# Side-chain recognition between a minibinder and an antibiotic biosynthesis monooxygenase

The target was the antibiotic biosynthesis monooxygenase from an Acetobacteraceae bacterium.

Target sequence: MKKIIRFAFSALFLATSTSALFVEAEAGPVAQREEQLTTVPTSKSLYAQITALPGHADEVAKLLSDLAKEIRAERGCVSFMVFRLADDPNVFHIDETYYDEAAFQAHIATEHGRKFNEAIKPLVKGGKSELFFVTPVTD

Starting minibinder: SIMSIEELKREALRIIRNIANNMSSKDEILSSIKRMRILVYEYFRQHEDDDDEEDDRIVDSLNDKIMALYDAFAGGDDLSDIIDEIIKDLQQ

Co-folded model of the target and the binder:
């Protein structure tokens, strides 16, 4: 149970920190730094869960492996990692982070995403992935 | 301010050298890959209306190699040849 939560926090924190550091590393005069900081995008993070129907887990794993290469090639994808649950190899957990909302909208509009969603319909419980959008827990 | 291609190369080189020098935890390597992906995305976003084909070609080539690095990392493959190739390109 807590394994998934720990991975989620790690990925989300890293994406947020990297965006902030990138803005500061680009900073010039103080005024330019302040302007750059006010335009720093807010990352879009989510988890997906896919449960393969009996006998279909290896096919779902292959489809996810091929999809991951396509999604990582999207300019706006910060990270896309596919895992199988250690206690149930039919269940896949996907950790996704996109640069901002515009990057996420571009992602959901892709043809490779549409094709994947069609391909998994007969292979997975409920005919689709389940999505869980997340925000960081701050002090 | 708008990031120049020279600033992009300098920051990417700093990041990739941290991977090479630390050879370290998977978390640190993944962090550096994500930083480079964010760096390249920000460059393209800032230059959306700027049509310098040569600079775009250079940054597209860098992006392809960062993607290859990420795929090798995700697959548990050796990273050294890809890292060396990226460093070589950034020093040109």
């Amino acid at each position: 149970m807590k394994k998934i939560i720990r991975f989620a926090f790690s990925a989300l924190f890293l994406a947020t920190s990297t965006s902030a550091l990138f803005v500061e590393a680009e900073a010039g005069p103080v005024a330019q730094r302040e302007e750059q900081l006010t335009t720093v995008p807010t990352s879009k993070s989510l988890y997906a869960q896919i449960t393969a129907l009996p006998g279909h887990a290896d096919e779902v794993a292959k489809l996810l492996s091929d999809l991951a290469k396509e999604i990582r090639a999207e300019r706006g994808c910060v990270s896309f990692m596919v895992f199988r649950l250690a206690d149930d190899p039919n269940v896949f957990h996907i950790d996704e982070t996109y640069y901002d909302e515009a990057a996420f909208q571009a992602h959901i509009a892709t043809e490779h995403g549409r094709k994947f969603n069609e391909a998994i319909k007969p292979l997975v419980k409920g005919g689709k992935s389940e999505l869980f959008f997340v925000t960081p827990v701050t002090d | 301010s708008i990031m120049s291609i020279e600033e992009l190369k300098r920051e990417a080189l700093r990041i990739i050298r941290n991977i090479a020098n630390n050879m370290s935890s998977k978390d640190e390597i993944l962090s550096s890959i994500k930083r480079m992906r964010i760096l390249v995305y920000e460059y393209f976003r800032q230059h959306e209306d700027d049509d310098d084909e040569e600079d775009d070609r250079i940054v597209d080539s860098l992006n392809d190699k960062i993607m290859a690095l990420y795929d090798a990392f995700a697959g548990g493959d050796d990273l050294s040849d890809i890292i060396d190739e990226i460093i070589k390109d950034l020093q040109q």

Every structure and binding outcome described here was predicted by computation, with no affinity measurement behind it.

## Along the target's V78 to M81 strand

The first step combined S61->E and Y70->H on the binder's helix 3, and predicted affinity increased greatly. Position 61 had no lasting contact with the target before or after. Y70 had rested against target R72, S79 and M81 and hydrogen-bonded to the backbone of F80. The smaller histidine kept all of this except M81, which binder F73 picked up as the pose shifted. A smaller ring may have let the helix settle more comfortably, though neither swap was tested alone. The variant became the current lead.

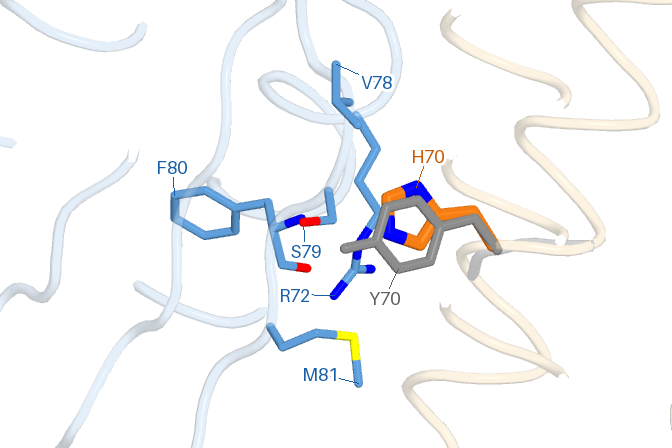
Y70->H near target R72, S79, F80 and M81, with the old side chain gray, the new one orange and the target's residues blue. Only one of the repeated predictions is pictured each time, with dashes for its possible hydrogen bonds; the text goes by what most predictions agree on, which may be fewer bonds.

With I38->L, on helix 2, the modelled interaction got much weaker, and the swap was dropped. Leucine lay against target V78 and Y99 just as isoleucine had, so the contacts did not explain the loss. The two residues differ only in where they branch, which suggests that this hydrophobic patch was sensitive to shape.

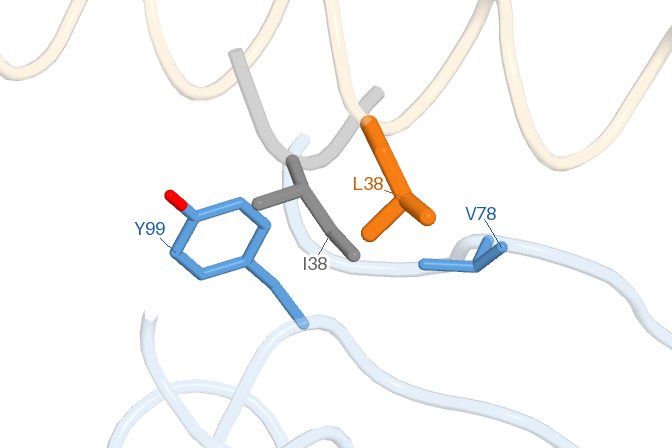
I38->L beside target V78 and Y99.

The helix 3 pair M67->W and A74->W came out far behind in the prediction. Binder M67 had leaned on target R72 and A73, and binder A74 on target M81, but the variant could not be placed reliably. Rigid indole rings may have been too bulky where a flexible chain and a methyl group had sat, although either swap could have been responsible.

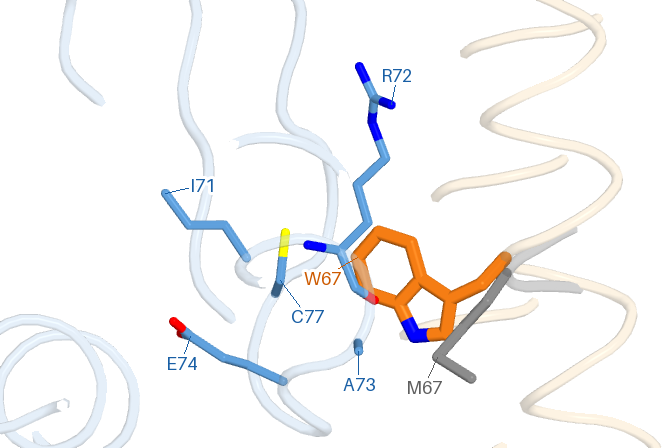
M67->W, overlaid on the earlier pose, near target R72, A73 and E74.

Predicted affinity also decreased sharply with M67->N and H70->F. The short, polar asparagine only grazed target R72 and A73. Phenylalanine met target R72, S79 and M81, but its ring had no polar group, and the hydrogen bond to the F80 backbone disappeared. In the shifted pose, binder D71 reached target K69, while binder R37 left target V78 and binder F73 left target M81. Poorer packing was a plausible cause, and neither swap was kept.

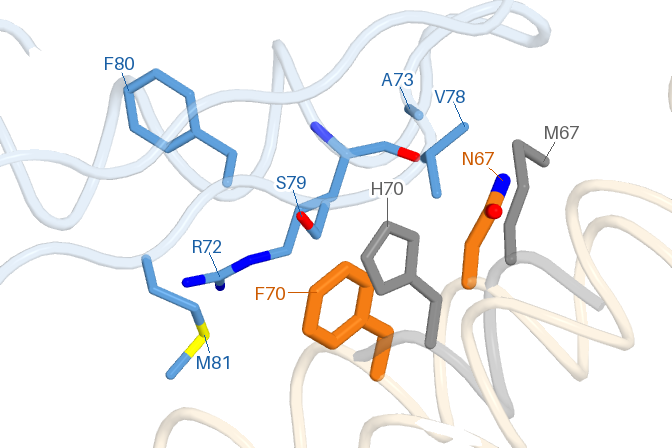
H70->F and M67->N with target R72, A73, S79, F80 and M81.

Next came I38->M with F73->V, which made the modelled interaction much weaker. In the current lead, I38 covered target V78 and Y99, and F73 covered target M81. No dependable arrangement emerged for the variant. The swaps altered hydrophobic contacts at opposite ends of the strand, so their effects could not be separated.

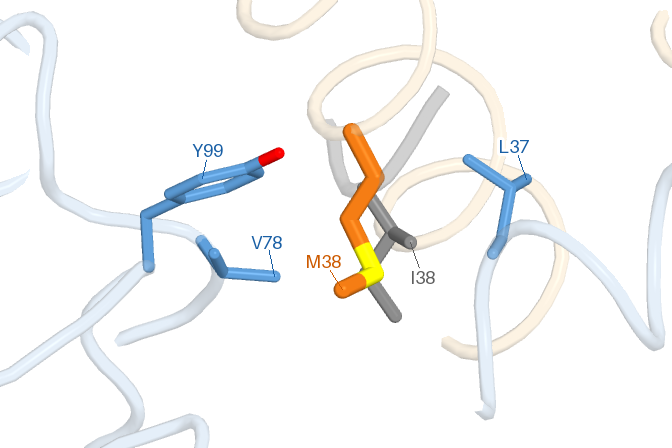
I38->M among target L37, V78 and Y99.

## Around the target's R75 and Y99

F44->Y on helix 2 and V59->A on helix 3 together came out ahead in the prediction. Tyrosine lay against target R75 as phenylalanine had, a familiar pairing of an aromatic ring with arginine. Position 59 made no persistent target contact in either form. The pose shifted, but the contacts at these positions offered no clear reason for the gain. Both swaps passed into the current lead.

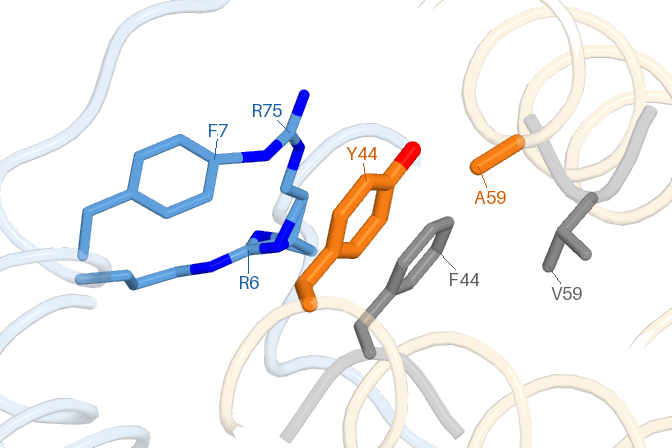
F44->Y and V59->A with target R6, F7 and R75.

A large decrease in predicted affinity followed K34->N and R45->F, both on helix 2. Binder K34 had stretched across target V78 and S79, and binder R45 had met target F13 and Y99. The variant's position on the target was uncertain. Lysine and arginine offer long, flexible stems for packing as well as charge, and a short amide or a stiff ring may have been a poor substitute.

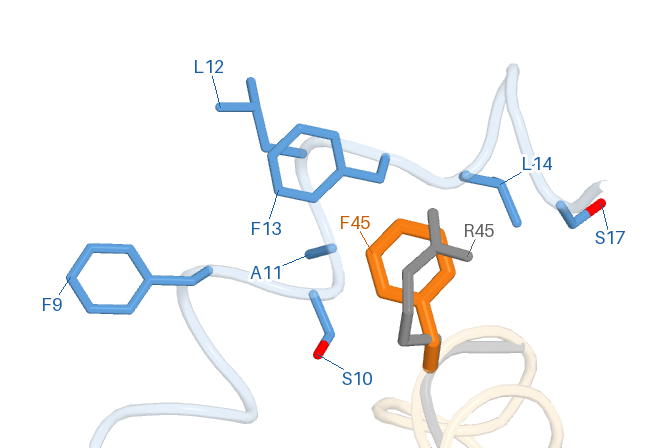
R45->F, overlaid on the earlier pose, near target F9, L12, F13 and L14.

R35->L and Y41->F, on the same helix, left predicted affinity about the same. The pose moved and position 35 lost its contact with target T38, while F41 retained the tyrosine's contacts with target R75, G76 and Y99. This suggested that the hydroxyl at position 41 contributed little, unless the two swaps offset each other. The current lead kept R35 and Y41.

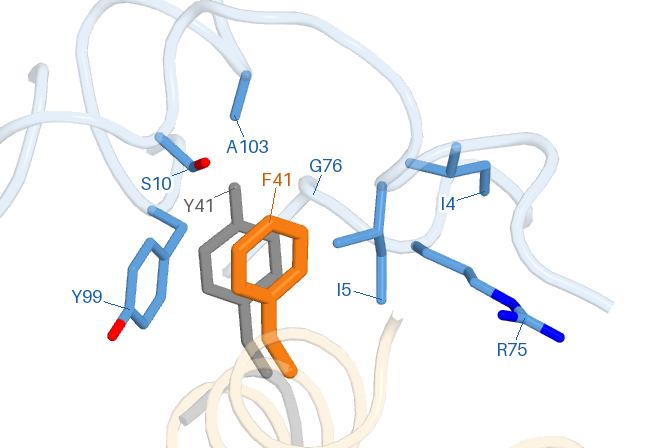
Y41->F facing target R75, G76, Y99 and A103.

When the reversal Y44->F was paired with H70->E, the design fell far behind in the prediction. Binder Y44 had flanked target R75, and binder H70 had touched target R72 and S79 while bonding to the F80 backbone. The variant gave no trustworthy complex. Since F44 had served in earlier leads, suspicion fell mainly on the glutamate, which replaced a ring with a negative charge.

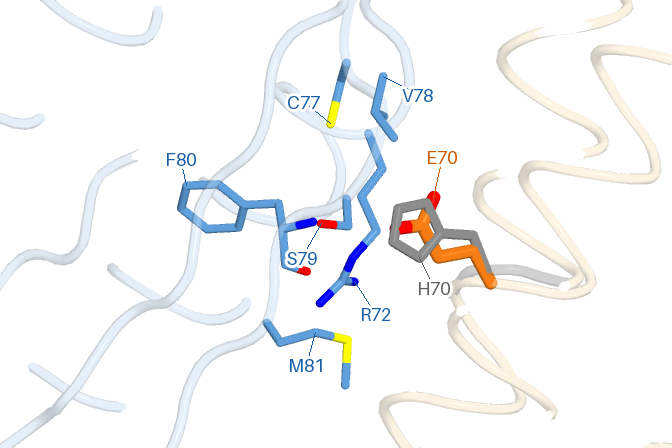
H70->E, overlaid on the earlier pose, near target R72, S79, F80 and M81.

## The target's R72 to C77 backbone and the interface rim

The modelled interaction got weaker with R35->Q and R37->K. From helix 2, binder R37 had hydrogen-bonded to the backbone of target R72, E74 and C77 and nestled against C77 and V78. Lysine kept only the bond to E74, probably because its amine could not span the same backbone as arginine's broad guanidinium group. Q35 lost contact with target T38. The shifted pose added a salt bridge from binder E11 to target R33, and contacts from binder M67 and H70 to target R72 and M81 respectively, but these did not compensate.

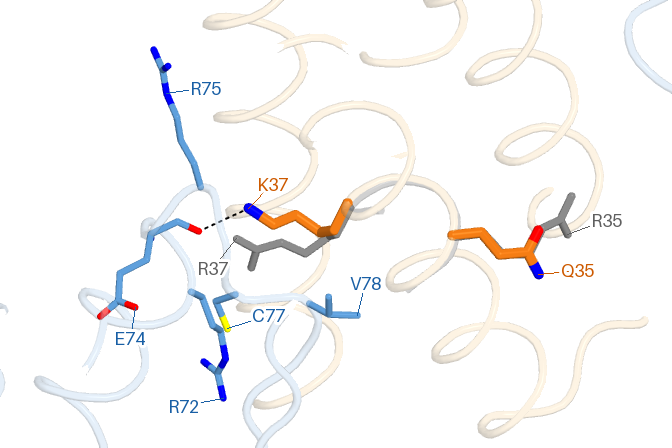
R37->K and R35->Q with target R72, E74, C77 and V78.

On its own, R37->M decreased predicted affinity steeply and left the binder without a convincing placement. Methionine is long and flexible, but its side chain cannot donate hydrogen bonds to the backbone carbonyls of target R72, E74 and C77. This step isolated position 37 and implied that hydrophobic bulk could not replace its polar contacts.

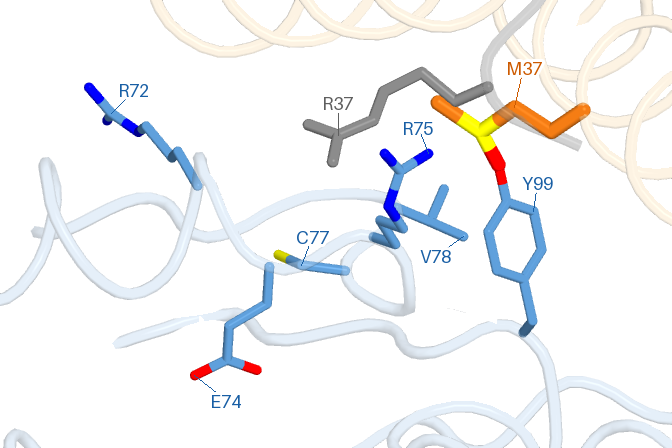
R37->M beside target R72, E74, C77 and V78.

E48->D, in a binder loop, made no appreciable difference to the prediction. The glutamate had only brushed target F7, A8 and F9, and the shorter aspartate held no regular contact after the pose moved. So faint a contact apparently added little. The current lead retained E48.

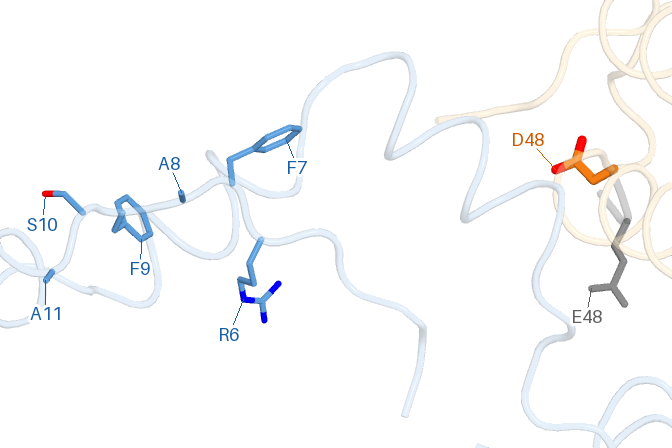
E48->D near target F7, A8 and F9.

The single swap R37->H finished far behind in the prediction. Histidine still touched target V78 in an altered pose, but the backbone bonds to target R72, E74 and C77 were gone. Its ring can donate a hydrogen bond, yet it probably lacked the reach. Taken with lysine and methionine, it pointed to a need for both the length and the branched polar tip of arginine.

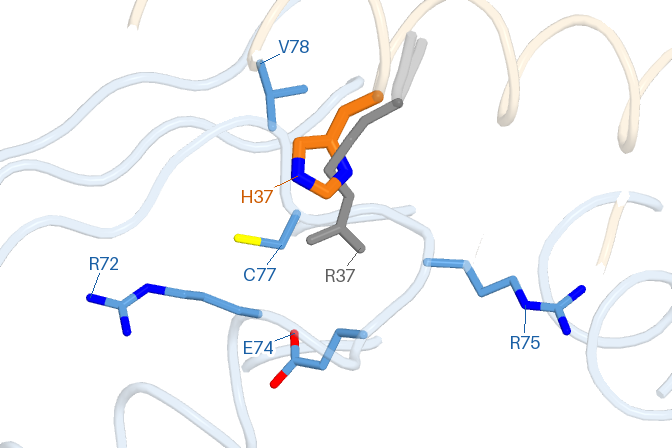
R37->H opposite target R72, E74, C77 and V78.

Combining Y41->D with E48->M made the modelled interaction far weaker, and no well-defined complex resulted. Binder Y41 had covered target R75, G76 and Y99, whereas binder E48 had merely skimmed target F7 to F9. Loss of the ring was the likelier cause, since phenylalanine had been tolerated at position 41 and a small carboxylate could hardly cover the same surface, even beside a positive arginine.

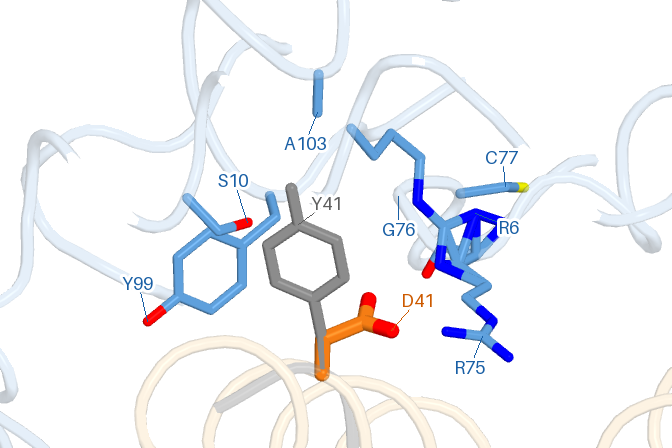
Y41->D, overlaid on the earlier pose, near target R75, G76 and Y99.

With E48->A alone, predicted affinity was essentially unchanged. The pose shifted and the glancing contact with target F7, A8 and F9 lapsed. Neither length nor negative charge seemed necessary at this loop position, but the swap brought no advantage and was not carried forward.

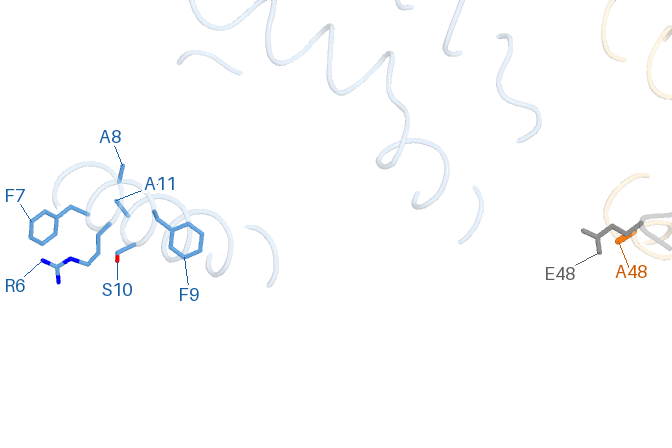
E48->A alongside target F7, A8 and F9.

## Helix 3 against the target's R72 and A73

The same E48->A swap, now joined by D71->F, came out far behind in the prediction. A48 again made no sustained contact. Binder D71 had formed a salt bridge with target R72, which phenylalanine could only lie against. As the pose changed, binder K34 left target V78 and S79, and binder R37 traded its backbone bond with target R72 for one with V78. Binder Y41 gained packing and a hydrogen bond with target D100. Because E48->A had been neutral alone, the loss pointed to D71->F, most plausibly through the broken charge pair.

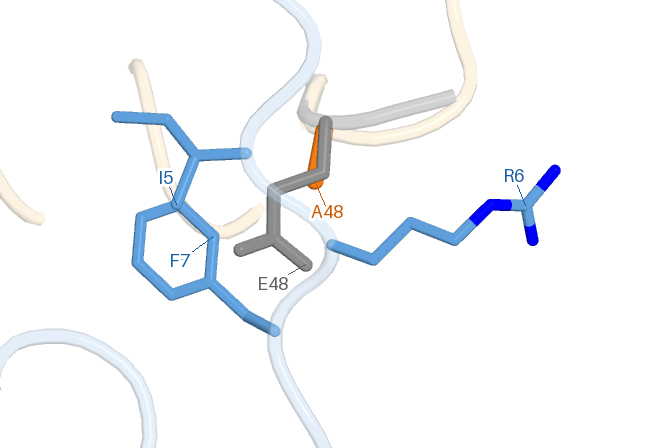
E48->A with target I5, R6 and F7.

Predicted affinity increased with N63->F on helix 3. The asparagine had scarcely reached target R75, whereas phenylalanine settled against both A73 and R75. In the adjusted pose, binder R37 and M67 gained packing against target R72, and binder H70 gave up its hydrogen bond to the target's F80 backbone. The ring probably filled underused space beside the alanine's methyl group and the arginine's stem. This variant became the current lead.

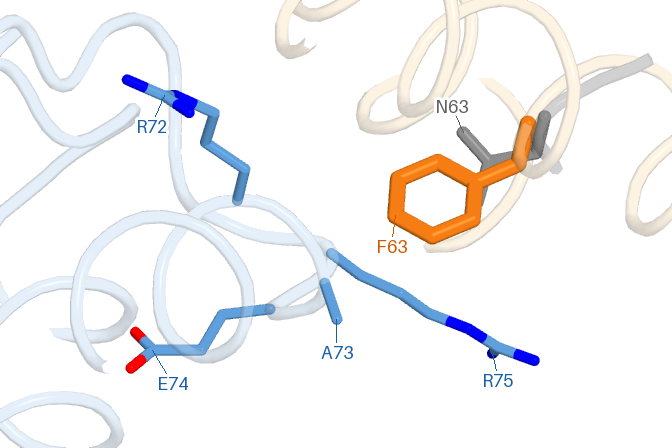
N63->F beside target R72, A73, E74 and R75.

E6->S on helix 1, together with H70->E, made the modelled interaction much weaker. Position 6 had no stable contact with the target in either form. H70 had rested on target R72 and S79, while glutamate kept R72, added a salt bridge to it and lost S79. The pose shifted, bringing binder I38 against target T38 and T39. Both variants carrying E70 had now fared badly, suggesting that an extra charge pair was a poor exchange for the ring's fit along the strand.

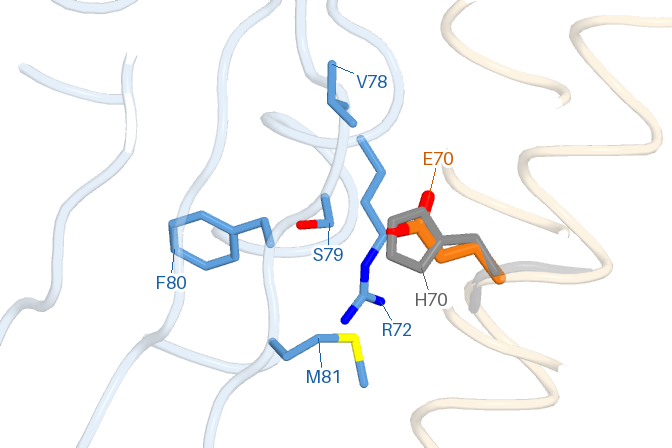
H70->E with target R72, S79, F80 and M81.

## The interface as a whole

The best design carried F44->Y, V59->A, S61->E, N63->F and Y70->H. It came out far ahead of the starting binder in the prediction, and its interface was modelled with confidence.

Final minibinder: SIMSIEELKREALRIIRNIANNMSSKDEILSSIKRMRILVYEYYRQHEDDDDEEDDRIADELFDKIMALHDAFAGGDDLSDIIDEIIKDLQQ

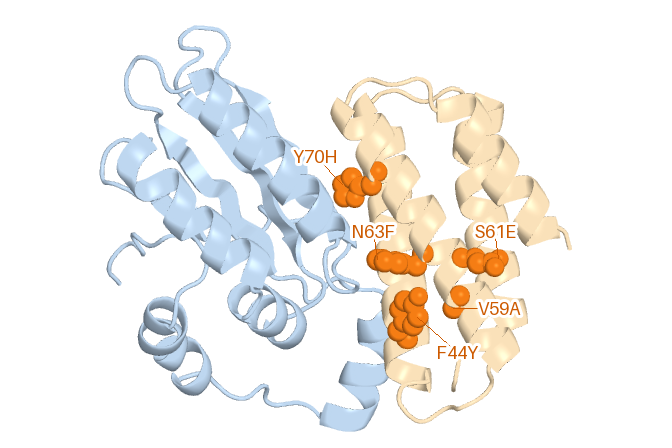
The final complex, with the target pale blue, the binder pale orange and the side chains that differ from the start as orange spheres.

The predictions favored a binder whose helices 2 and 3 covered the target from R72 to M81, along with Y99. On helix 2, the clearest preferences were arginine at 37, bonded to the target's R72, E74 and C77 backbone, and isoleucine at 38, fitted against target V78 and Y99. Aromatic rings at binder 41 and 44 flanked target R75. The long side chains of binder K34 and R45 supplied further packing, and binder E42 hydrogen-bonded to target Y99.

On helix 3, the predictions favored phenylalanine at 63 against target A73 and R75, and aspartate at 71 paired with target R72. Methionine at 67 and histidine at 70 also appeared preferable, though that evidence came from paired swaps. Binder D60, never varied, formed a salt bridge with target R75, and the binder's hydrophobic L30, F73 and A74 gathered around target M81.

The changes to avoid, by these predictions, were replacing binder R37, altering the shape of I38 and removing the charge of D71. Designs with an acidic residue at 41 or 70, or tryptophans at both 67 and 74, also fell far behind, whereas loop position 48 accepted smaller residues with little predicted effect.